Side-chain edits in an antibody Fv modelled against a Dabb family protein

The target was a Dabb family protein from an Actinomycetota bacterium, possibly a single domain of it. The site lay mainly on two helical stretches and their neighboring loops, where charged and nonpolar side chains are mixed.

Target sequence: MIHHVVLFSWKSPMSAEDVAAVGRALDGMVAGMPYVRSYHHGIDAGLKESGNADYGIVATFDNADDWRKYDTDEVHNKVRAEVIAPIVGARTVIQFSS

Starting Fv: VH: QVQLVQSGGEVKKPGASVKVSCKASGYDLTLRNYSWVRQAPGQGLEWMGWIRASSGETNYEQKFQGRVTMTTDTSTGTAYMELRSLTSDDTAVYYCARRVIELPEDGTLYFTHVWGQGTTVTVSS VL: DIQLTQSPDSLAVSLGERATINCKSSQSLLDDWLNLHLLAWYQQKPGQPPKLLIYWASTRESGVPDRFSGSGSGTDFTLTISSLQAEDVAVYYCQQSVDTPYTFGGGTKVDIK

All structures and effects on binding described here were estimates from structure prediction, and none was measured. Residues are numbered sequentially along each chain, without an antibody numbering scheme. Each variant was compared with the reference, the best design up to that point, beginning with the starting Fv.

Light-chain Y55F removed the hydroxyl from a framework tyrosine that hydrogen-bonded to target K78 and lay against it. Predicted binding was essentially unchanged, and the reference was kept. Phenylalanine retained the packing without the hydrogen bond, suggesting that the hydroxyl added little.

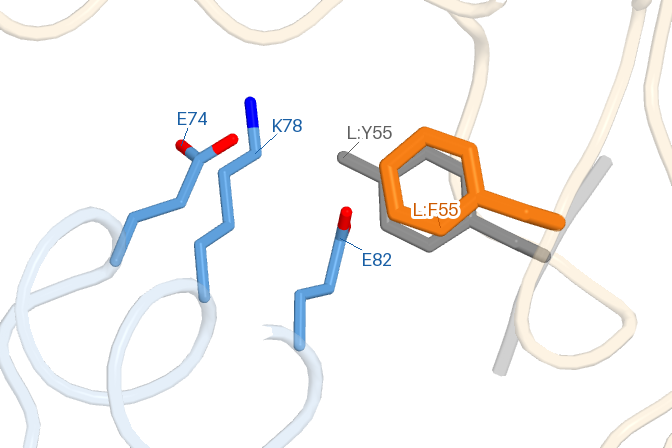
Light-chain Y55F near target E74, K78 and E82, with the old side chain gray, the new one orange and target residues blue. Throughout, dashed lines are the polar contacts of just the one model drawn; some don't hold up in repeat predictions, and the text doesn't count them.

Heavy-chain T30G and N33I were combined with light-chain H37N. T30 had grazed target A21, while the other two lacked stable contacts. The variant was superior by the score and became the reference. G30 still grazed A21, I33 just reached target P86, and N37 stayed clear. Heavy-chain L31 gained packing on target V83, and light-chain W33 a backbone hydrogen bond to target R80. Glycine may have helped CDR-H1 settle, although no edit was isolated.

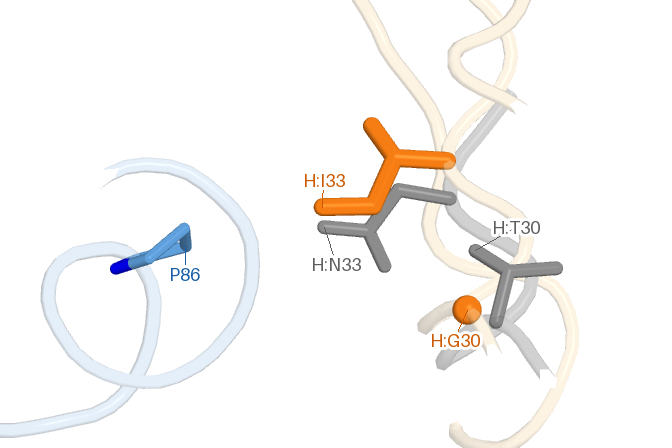
Heavy-chain T30G and N33I with target P86.

Heavy-chain E102D shortened a CDR-H3 side chain that had no lasting contact with the target. Predicted affinity stayed about level, and the edit was not retained. Aspartate kept the charge and likewise made no contact.

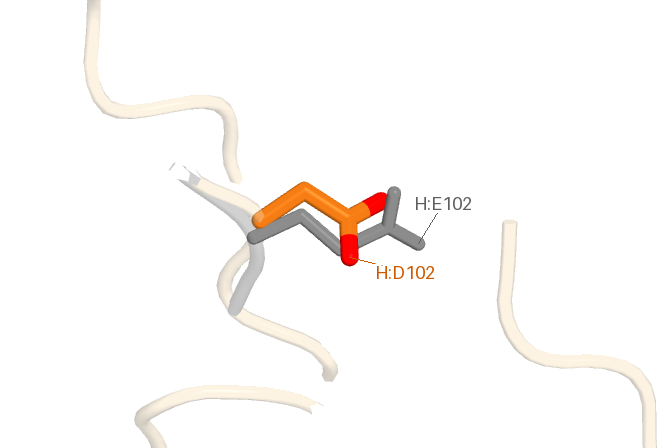
Heavy-chain E102D, with no target residue near enough to draw.

Heavy-chain S54D and F111N replaced a serine hydrogen-bonded to target D18 and a ring resting on target K78 and E82. Predicted binding was far weaker, and both were discarded. The complex could not be modelled reliably. Aspartate may have been repelled by D18, or asparagine may have failed to cover the carbon stems of K78 and E82 as the ring had.

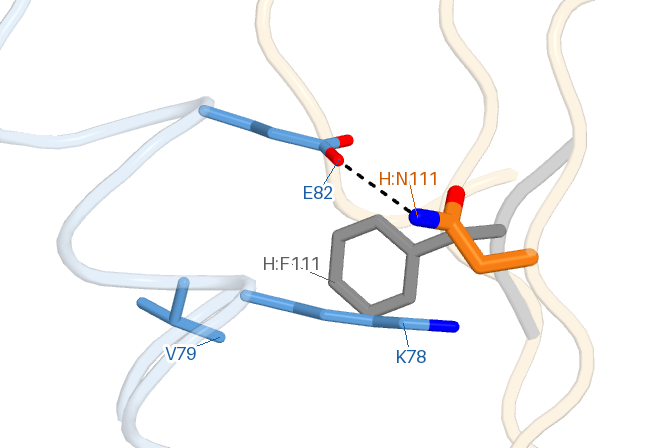
Heavy-chain F111N beside target K78, V79 and E82.

In heavy-chain R99N with I101K, the arginine had packed against target E82 and formed a salt bridge with it, while the isoleucine had brushed E82 and V83. The pair was computed to be highly unfavorable and was dropped. No dependable binding geometry emerged. Shortening residue 99 or placing a charge near nonpolar V83 could each have been responsible.

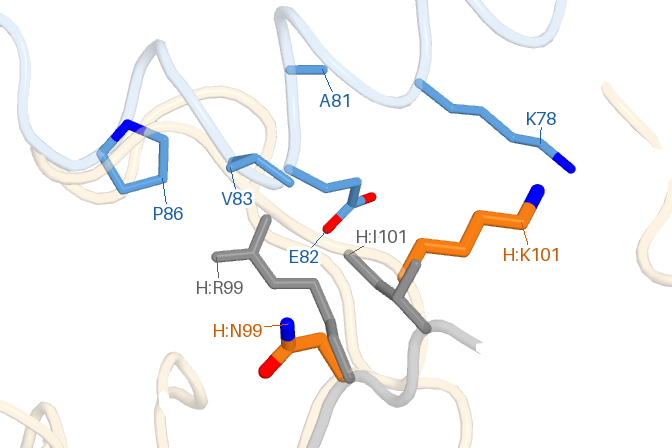
Heavy-chain R99N and I101K, overlaid on the reference pose, near target E82, V83 and P86.

Heavy-chain I33N and Y110D were made with light-chain V98L. Of the old residues, only I33 had reached the target, lightly at P86. The variant was about equal by the score, so the reference stood. None of the new residues made a stable contact, and light-chain W33 lost its packing on target V88. These contacts appeared dispensable in this setting.

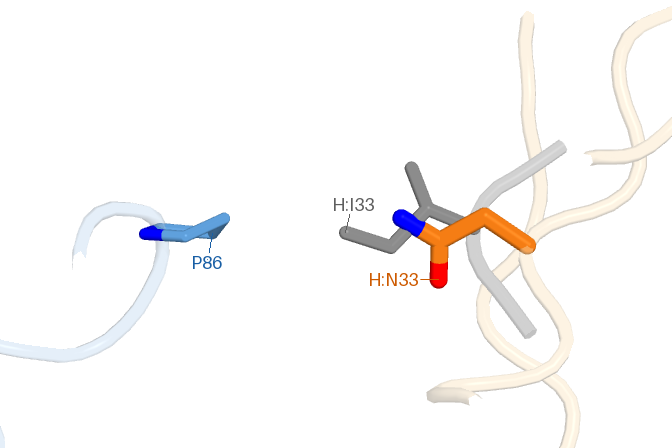
Heavy-chain I33N near target P86.

Heavy-chain R99I, made alone, replaced the arginine that packed and paired with target E82. Predicted affinity increased, and this became the reference. Isoleucine still packed on E82, without a salt bridge. In the heavy chain, I33 now rested on target P86, R52 met target I87, and L29 gained a backbone hydrogen bond to target R24, although light-chain W33 lost target V88. A compact nonpolar residue probably let the heavy-chain loops sit closer, outweighing the lost charge pair.

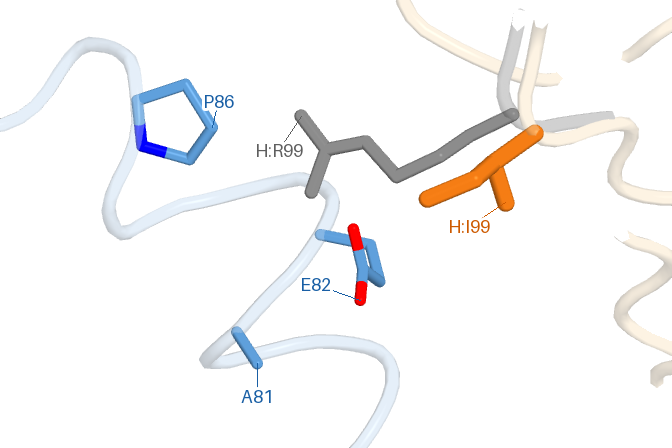
Heavy-chain R99I beside target A81, E82 and P86.

Heavy-chain I33N was then made by itself, at a residue now packed against target P86. Predicted binding was much weaker, and isoleucine was kept. The model could not place the Fv with confidence. The same edit had been tolerated alongside two others when R99 was present, so the nonpolar contact with proline had probably become important only after R99I.

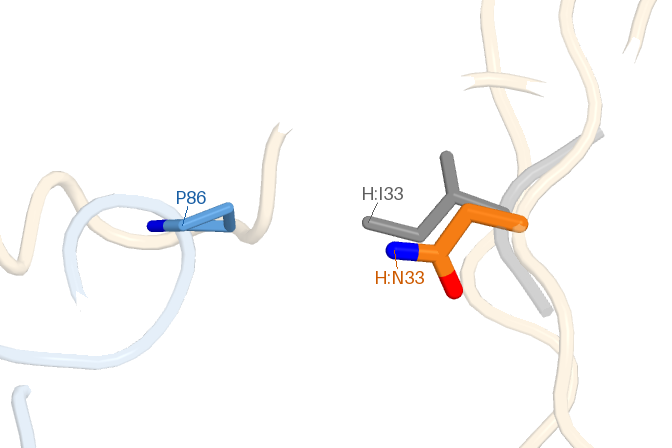
Heavy-chain I33N, overlaid on the reference pose, with target P86.

Heavy-chain G30L added a side chain where glycine had only skimmed target A21 and R24. The variant was inferior by the score and was set aside. Leucine packed on A21, and light-chain W33 and W56 gained contacts with target F8 and A81, respectively. However, heavy-chain L31 and I33 both left target P86, and heavy-chain R52 lost a salt bridge to target D18. The bulk apparently displaced CDR-H1 from more useful contacts.

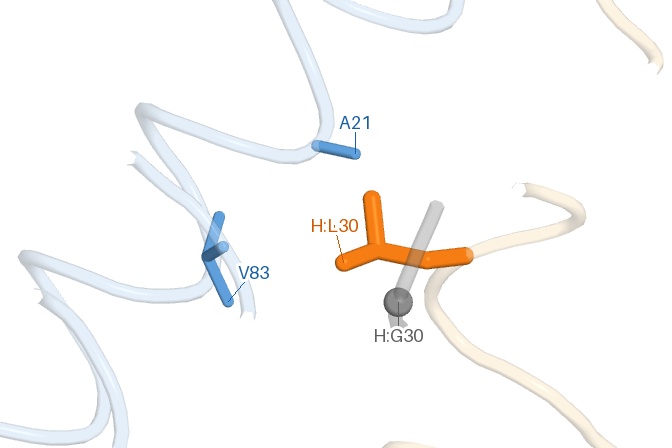
Heavy-chain G30L near target A21 and V83.

Heavy-chain L109Y and light-chain L34F enlarged two leucines, the first nestled among target A25, G28, M29 and V75, the second against target R80 and A81. Predicted affinity decreased sharply, and neither edit was adopted. No credible complex was obtained. One or both rings were probably too large for spaces that leucine had filled.

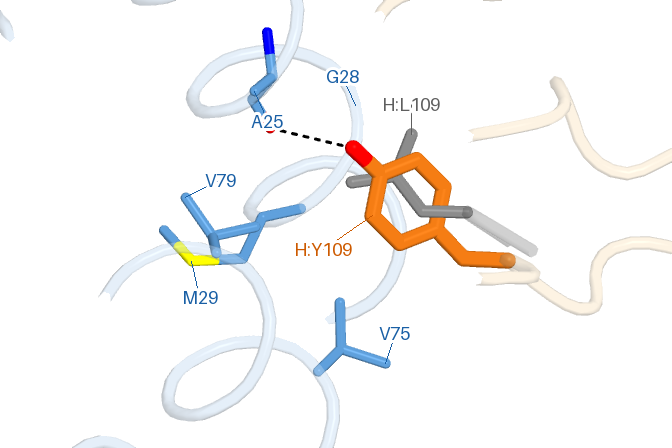
Heavy-chain L109Y among target A25, G28, M29, V75 and V79.

Heavy-chain L31K and F111K were joined by light-chain L36T. L31 had packed on target D18, V83, P86 and I87, F111 on target K78, V79 and E82, and L36 had scarcely reached target N77. The combination was computed to be strongly unfavorable and was rejected. Its position on the target was uncertain. Despite the nearby acids, burying lysine against valine, proline or isoleucine was a likely penalty.

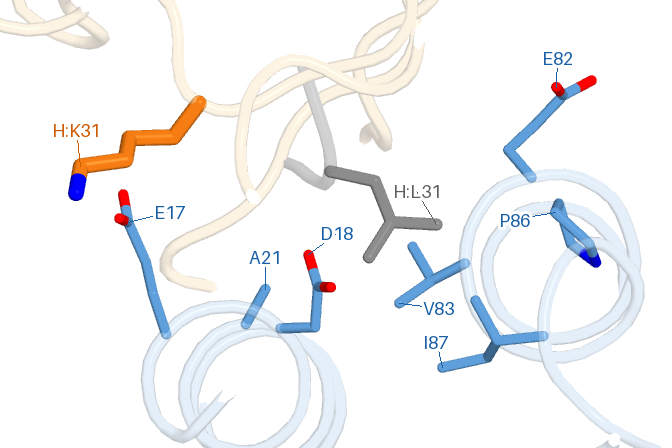
Heavy-chain L31K, overlaid on the reference pose, near target D18, V83, P86 and I87.

Heavy-chain I33L, S55Y and I99K altered residues that had, respectively, packed on target P86, grazed target D18 and packed on target E82. Predicted binding was weaker, leaving the reference in place. Y55 reached target P13, M14 and S15, and neighboring CDR-H2 residues gained hydrogen bonds. Yet L33 only brushed P86, K99 met E82 without a salt bridge, and heavy-chain F111 lost target V79. Gains at the edge seemingly failed to offset looser central packing.

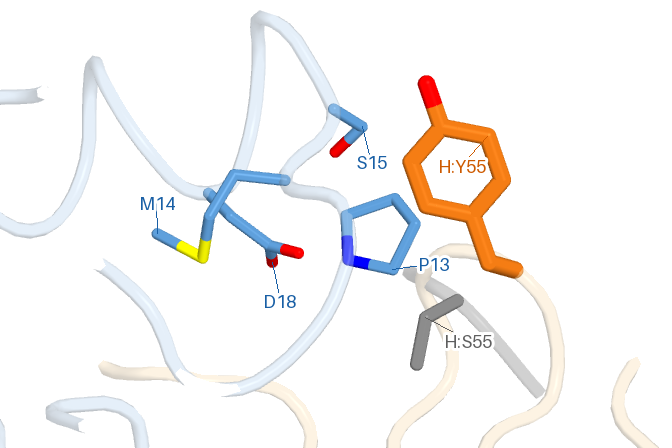
Heavy-chain S55Y beside target P13, M14, S15 and D18.

Light-chain V98L alone enlarged a CDR-L3 residue with no regular target contact. The edit was computed to be neutral and was not carried forward. Leucine also remained out of reach, which probably explained the indifference.

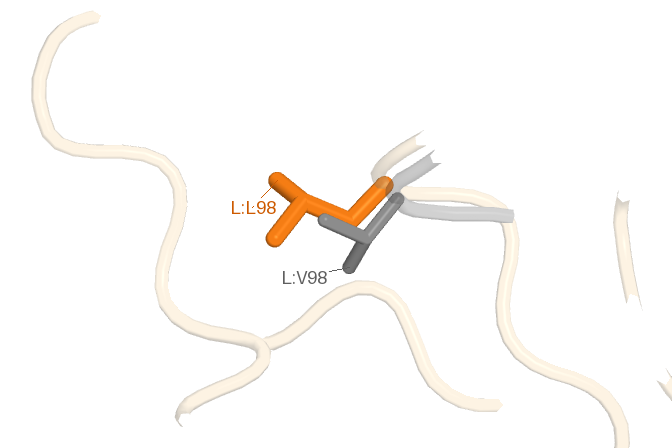
Light-chain V98L, with no target residue within drawing range.

Heavy-chain L31T and L103I were combined with light-chain Y55K. L31 had covered target D18, V83, P86 and I87, L103 had rested on target G28, and Y55 had hydrogen-bonded to target E74 and K78 while packing on the latter. The variant was far inferior by the score and was discarded. T31 and I103 made only glancing contacts, while K55 formed a salt bridge with target E82. Heavy-chain I33 left target P86, and heavy-chain R52 traded its salt bridge to D18 for a position near like-charged target K11. The new charge pair apparently could not compensate for this disruption.

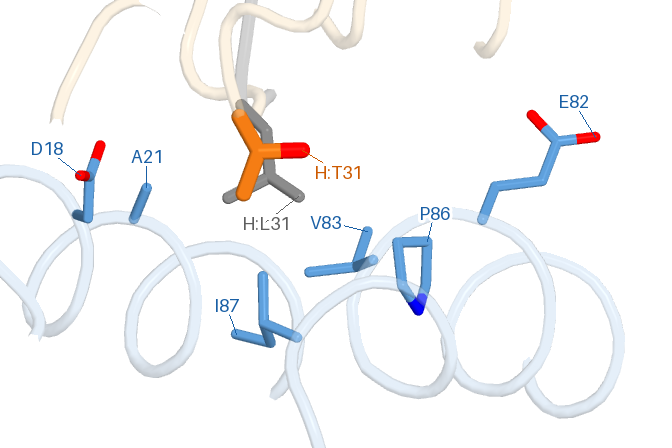
Heavy-chain L31T near target D18, V83, P86 and I87.

Heavy-chain E102T, T108G and Y110D changed CDR-H3 residues that had no persistent contact with the target. Predicted binding was stronger, and all three entered the reference. Only G108 approached the target, lightly at G28. Light-chain L36 gained packing on target N77, while heavy-chain S54 lost its hydrogen bond to target D18 and heavy-chain L103 loosened from G28. The contacts did not explain the gain, which may have reflected loop shape.

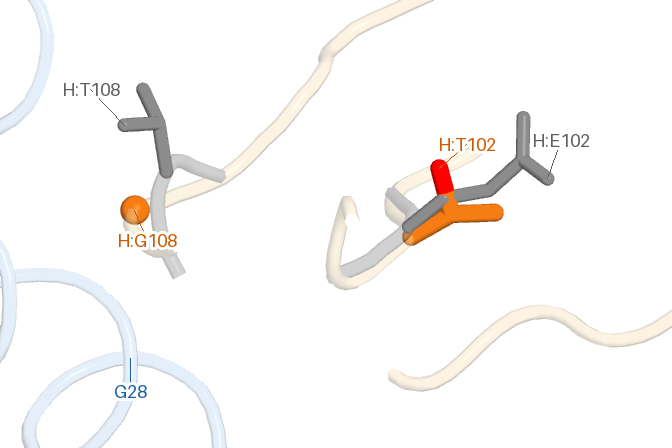
Heavy-chain T108G and E102T with target G28.

Heavy-chain L103T and light-chain T59K replaced residues in faint contact with target G28 and E74, respectively. The pair was computed to be favorable and gave a new reference. Neither new residue held a contact, but heavy-chain E57 gained a salt bridge to target K11, while light-chain L36 lost its packing on target N77. The benefit seemed indirect and could not be assigned to either edit.

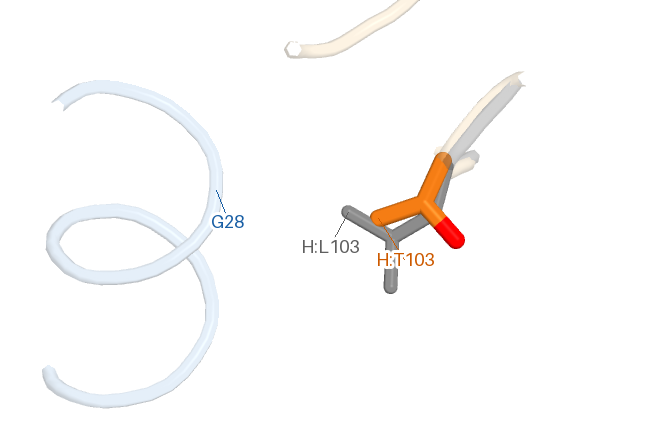
Heavy-chain L103T near target G28.

Heavy-chain G30L was repeated in this background, where glycine still skimmed target A21 and R24. Predicted affinity decreased greatly, and glycine was retained. Leucine now packed on target V83, while heavy-chain L31 lost V83 and P86 and heavy-chain L29 lost target A25. As before, the added side chain appeared to dislodge its neighbors.

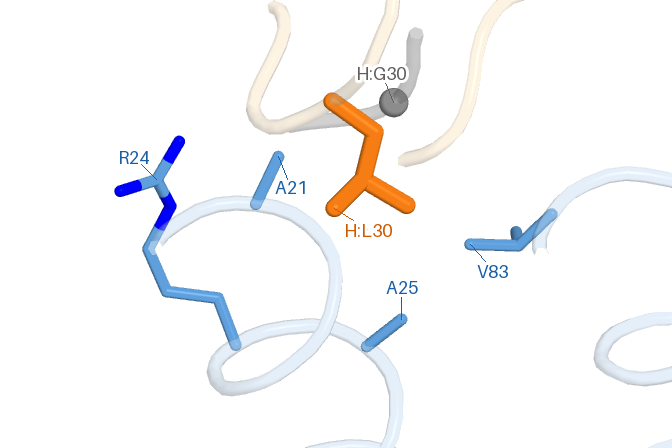
Heavy-chain G30L among target A21, R24, A25 and V83.

The best design overall carried heavy-chain T30G, N33I, R99I, E102T, L103T, T108G and Y110D, with light-chain H37N and T59K. Its interface was modelled with confidence, and its predicted binding was far stronger than that of the starting Fv.

Final Fv: VH: QVQLVQSGGEVKKPGASVKVSCKASGYDLGLRIYSWVRQAPGQGLEWMGWIRASSGETNYEQKFQGRVTMTTDTSTGTAYMELRSLTSDDTAVYYCARIVITTPEDGGLDFTHVWGQGTTVTVSS VL: DIQLTQSPDSLAVSLGERATINCKSSQSLLDDWLNLNLLAWYQQKPGQPPKLLIYWASKRESGVPDRFSGSGSGTDFTLTISSLQAEDVAVYYCQQSVDTPYTFGGGTKVDIK

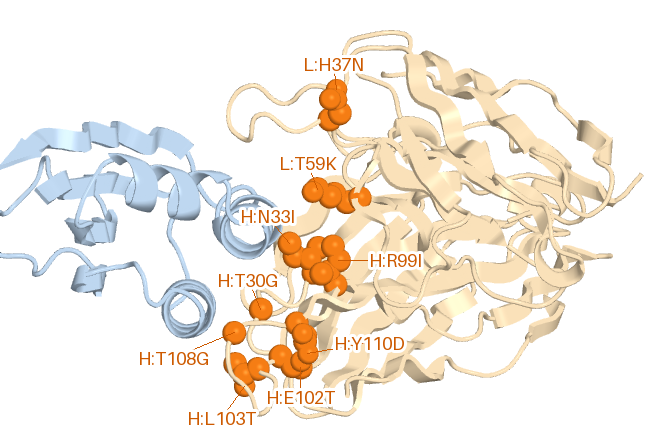
The final complex, with the target pale blue, the Fv pale orange and side chains that differ from the start as orange spheres.

The predictions favored close nonpolar packing on this target. In the heavy chain, that meant L31 and I33 over the target's V83, P86 and I87 patch, and I99 rather than arginine against target E82, with glycine at position 30 leaving them room. Heavy-chain L109 filled the space by target A25, G28, M29 and V75, and the ring of heavy-chain F111 covered target K78, V79 and E82. Support for L31, L109 and F111 came from combined edits and was less direct.

The light chain supplied W33, L34, Y55 and W56 along target E74 to A81, with phenylalanine serving about as well as tyrosine at position 55 in the starting design. Salt bridges lay around the packed center, joining heavy-chain R32, R52 and E57 to target E17, D18 and K11, respectively. The predictions argued against bulk at heavy-chain position 30, polar or charged replacements for the packed residues, and probably rings in place of closely fitted leucines. They did not favor a new salt bridge or peripheral contact when it came with looser packing around target V83 and P86.